# Replacements in a small helical binder for an Arthrobacter tyrosine phosphatase domain

What is the target? It is a tyrosine-specific protein phosphatase domain-containing protein from *Arthrobacter*, and the sequence here may be one domain of it. Enzymes of this family typically remove phosphate from tyrosine side chains.

Target sequence: MASIDLDHLHRNGKHRSVPWDGAVNARDLGGVSPDIKAGRLYRMGRHEWLTDAGWQQAYDDGIRTVVDLRNPDERGRRETDPVLNTAVLDRFQVVNCPTEDQSDQEFMQLVGPYLNSPEYYRENLRRWPEKIAAVVRAVAESEGAVVVHCAAGRDRTGMVTAVLLALAGVDHEDIADDYALAVHGINEHHLAQEKPHETPKSPEELHEWVMHTRAHLLELLDGLDAEAYLRDAGLSQGELDAVRAKLTF

What is the starting binder, and how does it sit? It is a 65-residue minibinder built mainly from helices. The modelling does not settle on one placement for it against the target, so its contacts cannot yet be read.

Starting binder sequence: SWAILMQILRRYDNHGDDDDDEIIEELRELLKEDPEAREFAKEHLPYLEHSYPKEIVDVIRKALE

Predicted starting complex, target first:
Amino acid sequence: MASIDLDHLHRNGKHRSVPWDGAVNARDLGGVSPDIKAGRLYRMGRHEWLTDAGWQQAYDDGIRTVVDLRNPDERGRRETDPVLNTAVLDRFQVVNCPTEDQSDQEFMQLVGPYLNSPEYYRENLRRWPEKIAAVVRAVAESEGAVVVHCAAGRDRTGMVTAVLLALAGVDHEDIADDYALAVHGINEHHLAQEKPHETPKSPEELHEWVMHTRAHLLELLDGLDAEAYLRDAGLSQGELDAVRAKLTF
Amino acid sequence: SWAILMQILRRYDNHGDDDDDEIIEELRELLKEDPEAREFAKEHLPYLEHSYPKEIVDVIRKALE
């Protein structure tokens, strides 16, 4: 049954939403399936969107580690971003763990048009297992609750969370539904923007895009042994166990 | 070539707002002068529409008319 139940998807997404002021596309991964603990791992869009109040809310929820999946040249405050008190981020460990390298000409030749879709995930995972291992290790070694983010909180975040949830034994349909929430979440953000970074999709276009991207993610997951992949990438059994212990009951 | 197209689009993603007009003009000139870049943009337009703001997408669409 590959079809998507929009009512179930929206109820699950609403239950897992976080109130961090300024945050875009932000959710607790807890409750993505019954076995995944709340308050442990979160996802969102770029962290520069959070206000001082948003960072305090994240801290109160237990966040102590922020894993930034972006390349270094993507990081930094834009003129439209909130201005933060200079000490706000001192309470957090911010770890930059890029998942790919867009200066790699061969990578961009193979998948450059597909960076907004799970269609690039297989090539990314094949090409840079050590980068994926670094992300997972940061989660394994983290103190407190962890938030993982990229720019939109959809694709690089979706790849990493798919690998983590697959390692934790989450059903592939639930992983794909979580990705679909991120597609909806960033589209809602763009609809609200005067100058959005992506052209917002109409409801019909969005539905077709969600079904398309969901199908590709399911194909990836069906071919992925997350534990074997991560072990081959250099993670120890202890590190894998730490991730599972953080995420599951 | 399409490699140059993707390099221009990556620069747009990585810069501050001050350089937008220069990068957009480079995009316009590439699509005007390079049939291979136009064909690539035409083939992948739905993905490019998803990835880039309306201003960029409109430049691409106009070049493909």
């Amino acid at each position: 049954m590959a079809s998507i139940d929009l009512d179930h998807l929206h109820r699950n997404g609403k239950h897992r939403s976080v109130p961090w002021d300024g945050a875009v596309n932000a959710r607790d991964l807890g409750g993505v399936s019954p076995d995944i603990k709340a308050g442990r791992l979160y996802r969102m869009g770029r962290h520069e969107w959070l206000t001082d109040a948003g960072w305090q809310q994240a801290y109160d929820d237990g966040i102590r580690t922020v894993v930034d999946l972006r390349n270094p040249d993507e990081r930094g405050r834009r003129e439209t971003d909130p201005v933060l008190n200079t000490a706000v981020l001192d309470r957090f460990q911010v770890v930059n763990c890029p998942t790919e390298d867009q200066s790699d000409q061969e990578f961009m030749q193979l998948v450059g048009p597909y960076l907004n879709s799970p269609e690039y995930y297989r090539e990314n995972l094949r090409r840079w297992p050590e980068k994926i291992a670094a992300v997972v290790r940061a989660v394994a070694e983290s103190e407190g609750a962890v938030v993982v983010h990229c720019a939109a909180g959809r694709d690089r975040t979706g790849m990493v969370t798919a690998v983590l949830l697959a390692l934790a034994g989450v059903d592939h349909e639930d992983i794909a539904d979580d990705y679909a929430l991120a597609v909806h979440g960033i589209n809602e953000h763009h609809l609200a923007q005067e100058k959005p970074h992506e052209t917002p999709k109409s409801p019909e276009e969005l539905h077709e895009w969600v079904m398309h991207t969901r199908a590709h993610l399911l194909e990836l997951l069906d071919g992925l042994d997350a534990e074997a992949y991560l072990r081959d990438a250099g993670l120890s059994q202890g590190e894998l166990d730490a991730v599972r212990a953080k995420l599951t009951f | 070539s399409w490699a140059i197209l993707m390099q221009i689009l990556r620069r747009y993603d990585n810069h501050g707002d001050d350089d937008d007009d220069e990068i957009i003009e480079e995009l316009r000139e590439l699509l005007k002068e390079d049939p291979e870049a136009r064909e690539f943009a035409k083939e992948h337009l739905p993905y490019l529409e998803h990835s880039y703001p309306k201003e960029i997408v409109d430049v691409i669409r106009k070049a493909l008319e």

How firm are the results below? Structures and outcomes alike are computed; nobody has measured them. In each comparison, "the parent sequence" means the best-predicted design up to that point.

## H44I

If the H44I variant were made, would it lose grip on the target? Yes, its grip is predicted to loosen. Position 44 lies in the binder's third helix, where the replacement trades a polar aromatic ring for a greasy, branched side chain. Neither version has a dependable placement, so contacts cannot explain the drop. The parent sequence keeps His44.

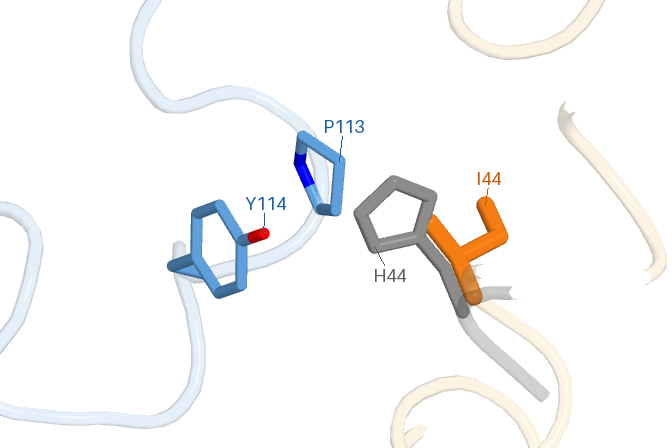
Close-up of H44I near the target's Pro113 and Tyr114, with the old side chain gray, the new one orange and the target's residues blue. The close-ups each come from a single predicted structure, whose polar contacts are dashed; the text counts only contacts that most of the models share.

## P53L

Does P53L make this binder stickier to the target? No, the prediction is about equally sticky. Binder residue 53 sits in a loop after the third helix. Leucine is more flexible than the ring-closed proline, but with no settled pose for either, the contacts say nothing about why the change is neutral. Pro53 stays.

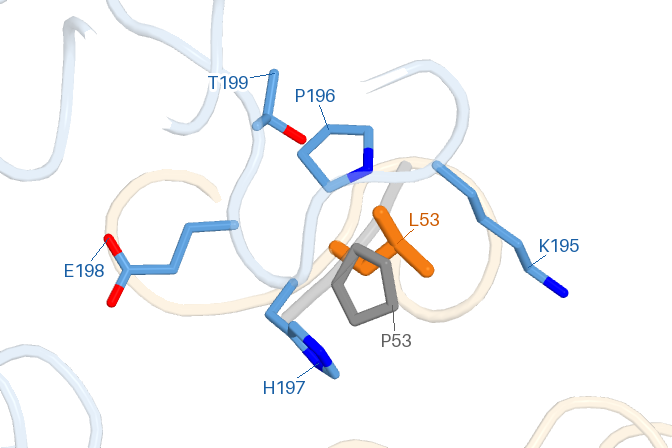
Close-up of P53L with the target's Lys195, Pro196, His197, Glu198 and Thr199.

## R10Q

Does the R10Q variant retain less affinity for the target than the parent sequence? No, it is predicted to retain about the same. This first-helix replacement removes a positive charge while keeping a polar side chain. Again there is no reliable interface to compare, so the reason stays open. Arg10 remains in the parent sequence.

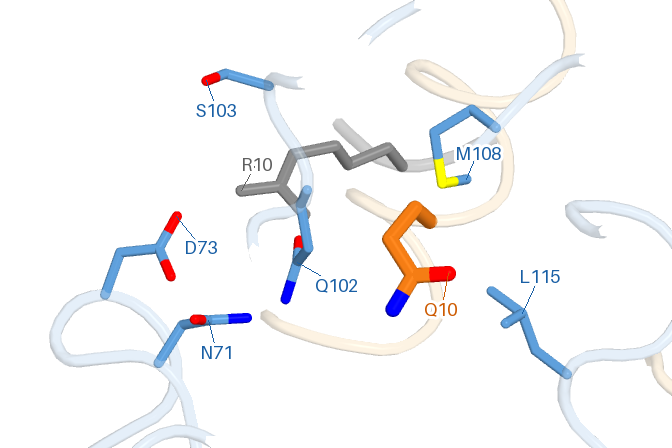
Close-up of R10Q with the target's Asn71, Asp73, Gln102, Ser103, Met108 and Leu115.

## Y47R

If the Y47R variant were made, would it lose grip on the target? No, its grip is predicted to tighten. The parent sequence, with Tyr47 in the third helix, has no settled pose. With Arg47 one appears: the arginine rests against the target's Pro113, Tyr114 and Trp209, hydrogen-bonds to Asn116 and forms a salt bridge with Glu119. A likely reason is that its positive charge suits the acidic Glu119. Y47R is carried forward.

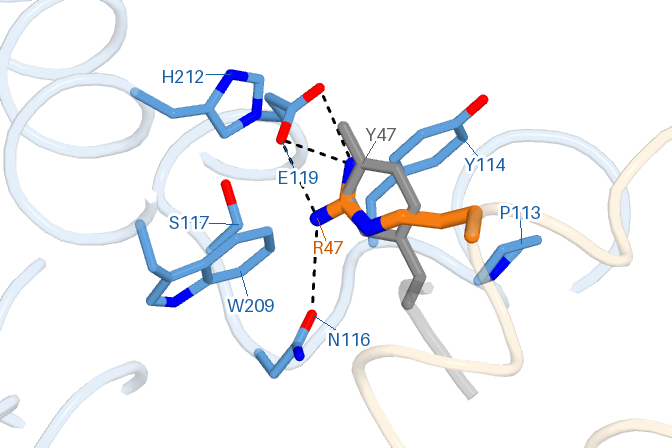
Close-up of Y47R with the target's Pro113, Tyr114, Asn116, Ser117, Glu119, Trp209 and His212.

## Y52T

Does Y52T make this binder stickier to the target? No, it is predicted to be far less sticky. In the parent sequence, loop residue Tyr52 only grazes the target's His197 and Thr199. With Thr52 the dependable pose disappears. Losing a large aromatic side chain may matter, but such light contacts do not account for so large a fall. Tyr52 stays.

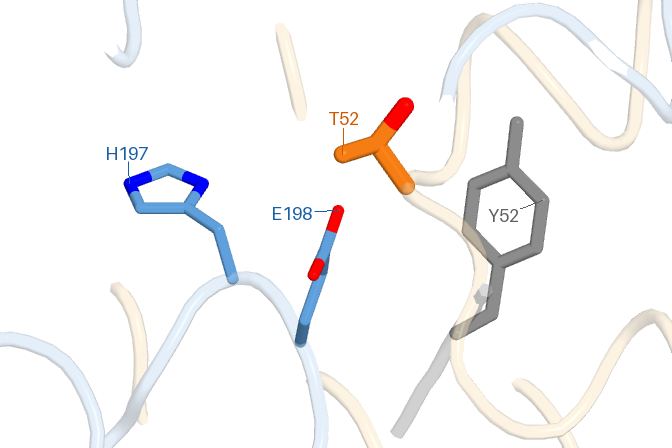
Close-up of Y52T, the variant laid onto the earlier design's pose, with the target's His197 and Glu198.

## A3M, R47L and L48F

Does the variant with A3M, R47L and L48F retain less affinity for the target than the parent sequence? Yes, it is predicted to retain less. Before the change, first-helix Ala3 lies against the target's Gln105 and Gln109, and Arg47 holds Pro113, Tyr114, Trp209, Asn116 and Glu119. Leu48, also in the third helix, has no lasting contact. Afterwards the pose is no longer reliable. Leucine cannot replace arginine's charge, which may contribute, but the three replacements are not separated here. None is kept.

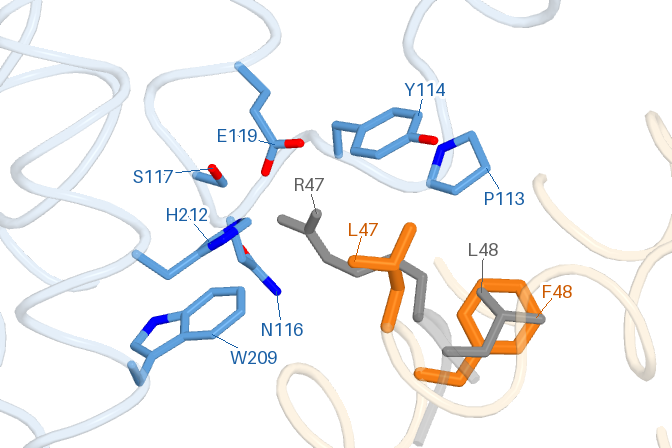
Close-up of R47L and L48F with the target's Pro113, Tyr114, Asn116, Ser117, Glu119, Trp209 and His212.

## R47N

If the R47N variant were made, would it lose grip on the target? Yes, its grip is predicted to loosen. This replacement tests position 47 alone. Arg47's packing, its hydrogen bond to Asn116 and its salt bridge with Glu119 can no longer be relied on, because the variant has no settled pose. Asparagine is polar but shorter and uncharged, so it probably cannot do the same work. Arg47 stays.

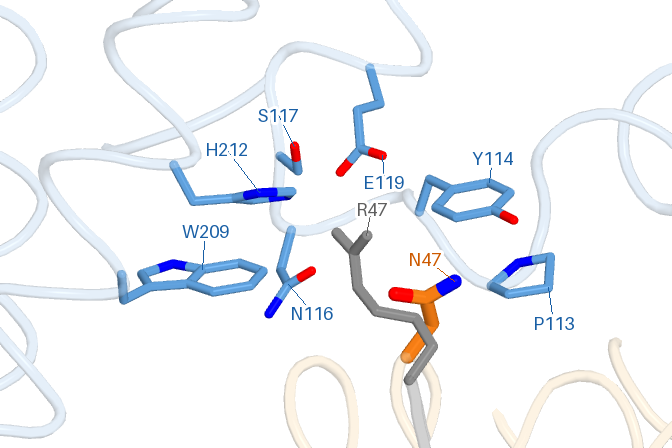
Close-up of R47N with the target's Pro113, Tyr114, Asn116, Ser117, Glu119, Trp209 and His212.

## I4V

Does I4V make this binder stickier to the target? No, the prediction is about equally sticky. First-helix Ile4 has only a faint contact with the target's Gln105, and Val4 has none that lasts. The two side chains are both greasy and differ little in size, which plausibly explains the level result. Ile4 stays.

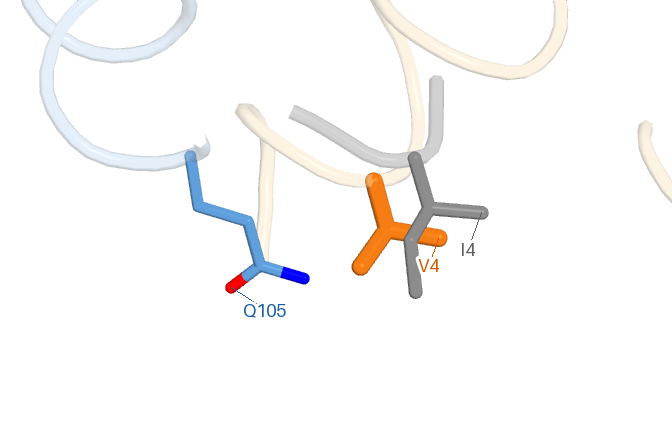
Close-up of I4V with the target's Gln105.

## A3G

Does the A3G variant retain less affinity for the target than the parent sequence? No, it is predicted to hold far more. Locally, contact shrinks: Ala3 lies against Gln105 and Gln109, while Gly3 only skims those two and Met108. Elsewhere, the binder's Met6 and Gln7 now press on the target's Met108, and Ser51's side chain hydrogen-bonds to the backbone of Pro113. Perhaps the smaller residue lets the helix sit better. A3G is carried forward.

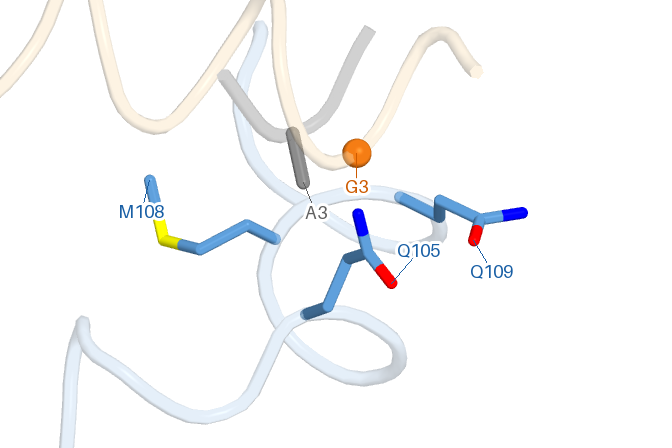
Close-up of A3G with the target's Gln105, Met108 and Gln109.

## H50D

If the H50D variant were made, would it lose grip on the target? Yes, its grip is predicted to loosen. Residue 50, near the end of the third helix, keeps its backbone hydrogen bond to the target's Asn116 either way. His50 also lies against Trp209; Asp50 gives that up for a salt bridge with Lys201. In this parent sequence, the new charge pairing apparently does not repay the lost aromatic contact. His50 stays for now.

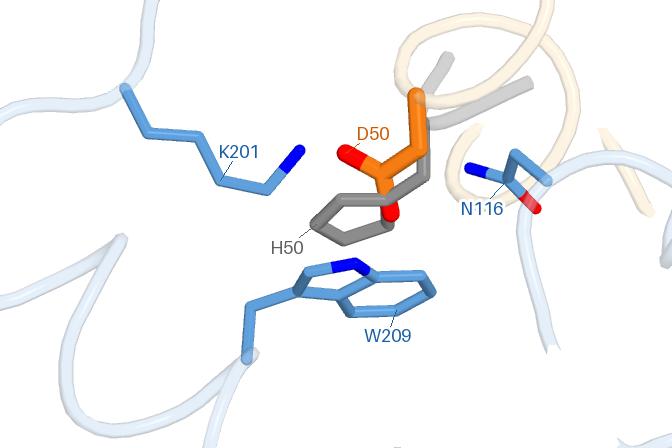
Close-up of H50D with the target's Asn116, Lys201 and Trp209.

## N14H

Does N14H make this binder stickier to the target? No, it is predicted to be far less sticky. Late in the first helix, Asn14 touches the target's Glu74 and hydrogen-bonds to Gln102. His14 keeps only the first contact. Arg10 gains a salt bridge with Asp73, but Trp2 and Gln7 lose hydrogen bonds to the target's backbone, and Gln7 leaves Met108. The bulkier ring may disturb how the helix sits. Asn14 stays.

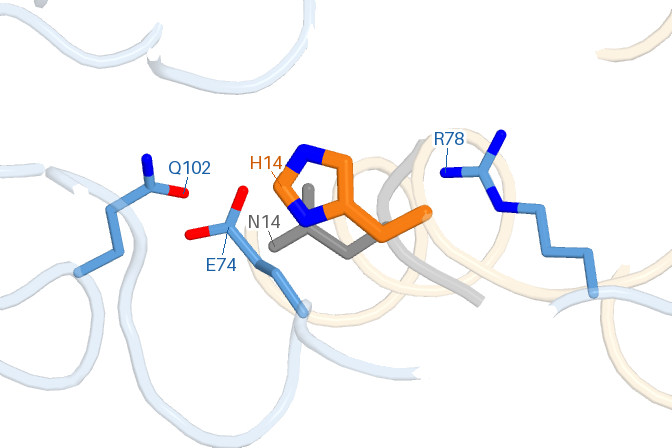
Close-up of N14H with the target's Glu74, Arg78 and Gln102.

## Q7Y, F40L and H50D

Does the variant with Q7Y, F40L and H50D retain less affinity for the target than the parent sequence? No, it is predicted to hold more. First-helix Gln7 hydrogen-bonds to the backbone of Gln102 and Ser103 and touches Gln105 and Met108; Tyr7 instead lies against Gln102 and Ser103. Third-helix Phe40 loses its contact with Pro113 on becoming leucine. Asp50 again swaps Trp209 for a salt bridge with Lys201. H50D alone is predicted to weaken this same parent sequence, so the gain needs Q7Y, F40L or the combination; tyrosine's broad ring may help. All three are carried forward.

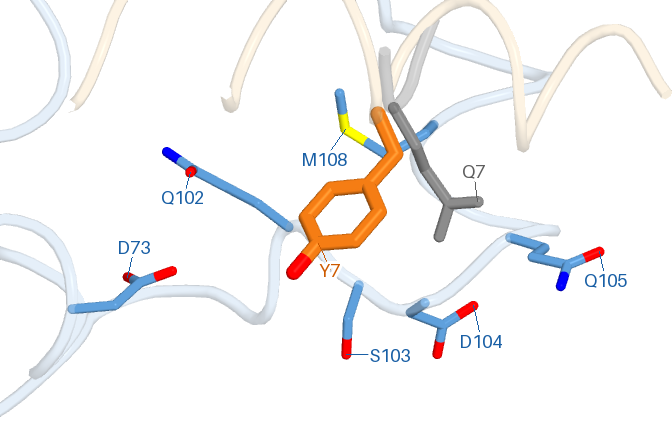
Close-up of Q7Y with the target's Asp73, Gln102, Ser103, Asp104, Gln105 and Met108.

## I4L, D50K and Y52W

If the variant with I4L, D50K and Y52W were made, would it lose grip on the target? Yes, its grip is predicted to loosen. Leu4 touches Gln105 more weakly than Ile4. Lys50 loses the salt bridge with Lys201, and its backbone now bonds to that residue instead of Asn116. Trp52 moves its side-chain hydrogen bond from the backbone of Gly112 to that of Pro113 and reaches Leu115. Some contacts appear elsewhere, but Arg47 leaves Pro113 and Trp209. Placing a positive charge near Lys201 is a plausible cost, though the replacements are not separated. None is kept.

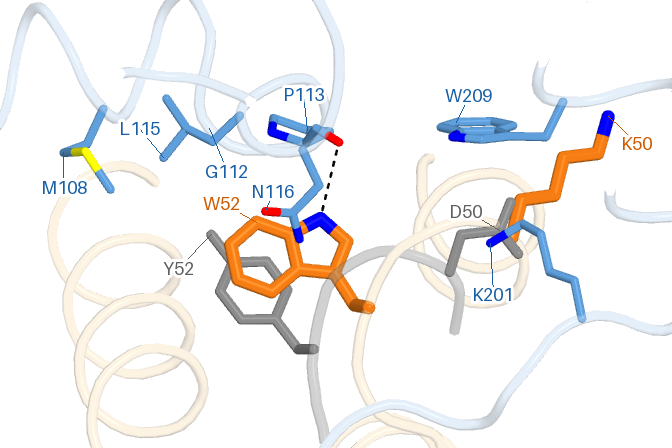
Close-up of Y52W and D50K with the target's Met108, Gly112, Pro113, Leu115, Asn116, Lys201 and Trp209.

## D13N, R47K and L48F

Does the combination of D13N, R47K and L48F make this binder stickier to the target? No, it is predicted to be far less sticky. In the parent sequence, first-helix Asp13 hydrogen-bonds to His197 through both backbone and side chain, Arg47 pairs with Glu119, and Leu48 touches Pro113. The variant has no dependable pose. Lysine keeps the positive charge at 47, so loss of charge there cannot be the reason; which replacement does the damage is unresolved. All three are dropped.

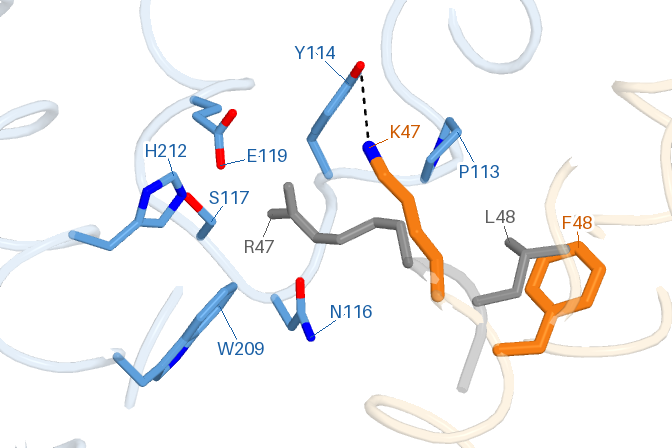
Close-up of R47K and L48F with the target's Pro113, Tyr114, Asn116, Ser117, Glu119, Trp209 and His212.

## W2F

Does the W2F variant retain less affinity for the target than the parent sequence? No, it is predicted to hold more. At the start of the first helix, Trp2 lies against Gln109. Phe2 keeps that contact, adds Pro113 and gains a backbone hydrogen bond to Gln109. Gly3's backbone also bonds to Gln109, Asp13 touches His197, and Arg47 hydrogen-bonds to Asn116. A smaller aromatic ring may fit more easily here. W2F is carried forward.

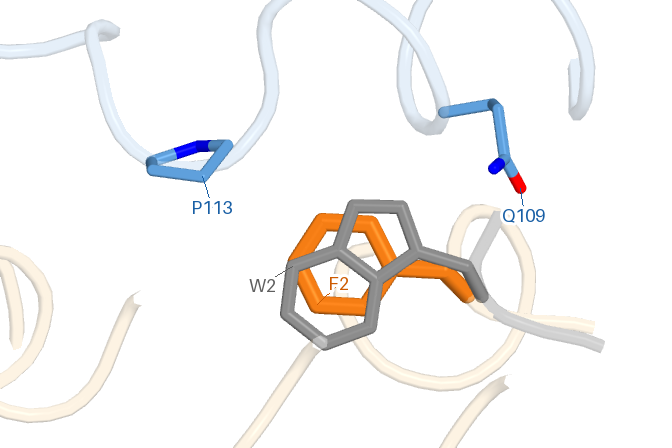
Close-up of W2F with the target's Gln109 and Pro113.

## L9S, R10N and N14M

If the variant with L9S, R10N and N14M were made, would it lose grip on the target? No, its grip is predicted to stay about the same. All three sites are in the first helix. Residue 9 has no lasting contact before or after. Arg10 touches Gln102, Met108 and Leu115 but sits near the like-charged Arg156; Asn10 hydrogen-bonds to Gln102 instead. Met14 keeps Asn14's contact with Glu74 and backbone bond to Arg78, but loses the bond to Gln102. Asp13's contacts with His197 also vanish, while His15 and Ser51 gain some. Gains and losses may roughly cancel. The parent sequence stands.

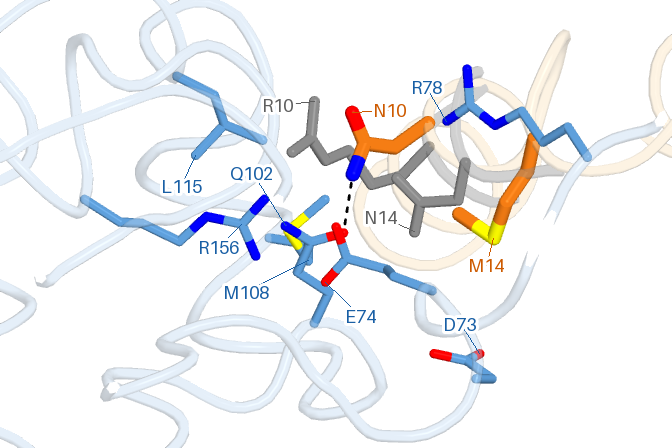
Close-up of R10N and N14M with the target's Asp73, Glu74, Arg78, Gln102, Met108, Leu115 and Arg156.

## The final design

Which design is best overall? It is the one reached with W2F, which also carries A3G, Q7Y, F40L, Y47R and H50D. It is predicted to bind far better than the starting binder, and its modelled interface is confident.

Final binder sequence: SFGILMYILRRYDNHGDDDDDEIIEELRELLKEDPEARELAKEHLPRLEDSYPKEIVDVIRKALE

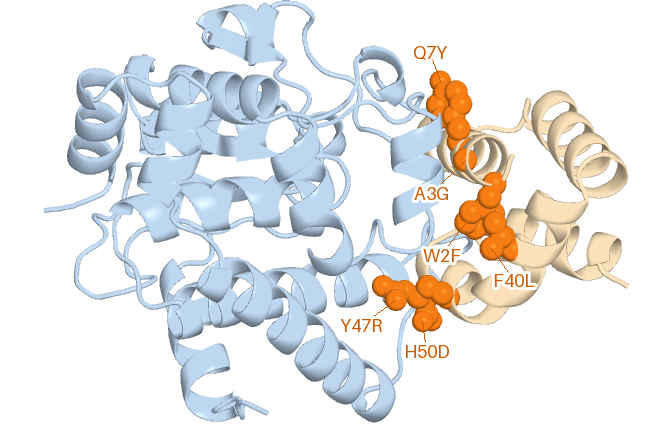
The whole final complex, with the target pale blue, the binder pale orange and the side chains that differ from the start shown as orange spheres.

## What this target wants from a binder

Which positions carry the interface? The predictions favor two faces working together: the first helix, along Gln102, Gln105, Met108 and Gln109, and the third helix with its following loop, around Pro113, Asn116, Glu119 and Lys201.

What should each position hold? Arginine is favored at 47, ahead of tyrosine and asparagine; leucine and lysine appear only in weaker combinations. Glycine is favored at 3 over alanine, and phenylalanine at 2 over tryptophan. Tyrosine at 7 looks promising, but it arrived with other replacements. At 52, tyrosine is clearly favored over threonine, while tryptophan was tried only in company.

Where is the advice less certain? Aspartate at 50 can pair with Lys201, yet its value depends on the surrounding sequence. Asparagine at 14 is favored over histidine, though methionine is tolerated in one combination. Position 10 accepts neutral polar residues without a predicted gain, and position 4 accepts isoleucine or valine.

What is best avoided? The predictions speak against an uncharged side chain at 47, bulk at 3 and isoleucine at 44. Lysine at 50, near Lys201, and phenylalanine at 48 also deserve caution, though neither was tested alone.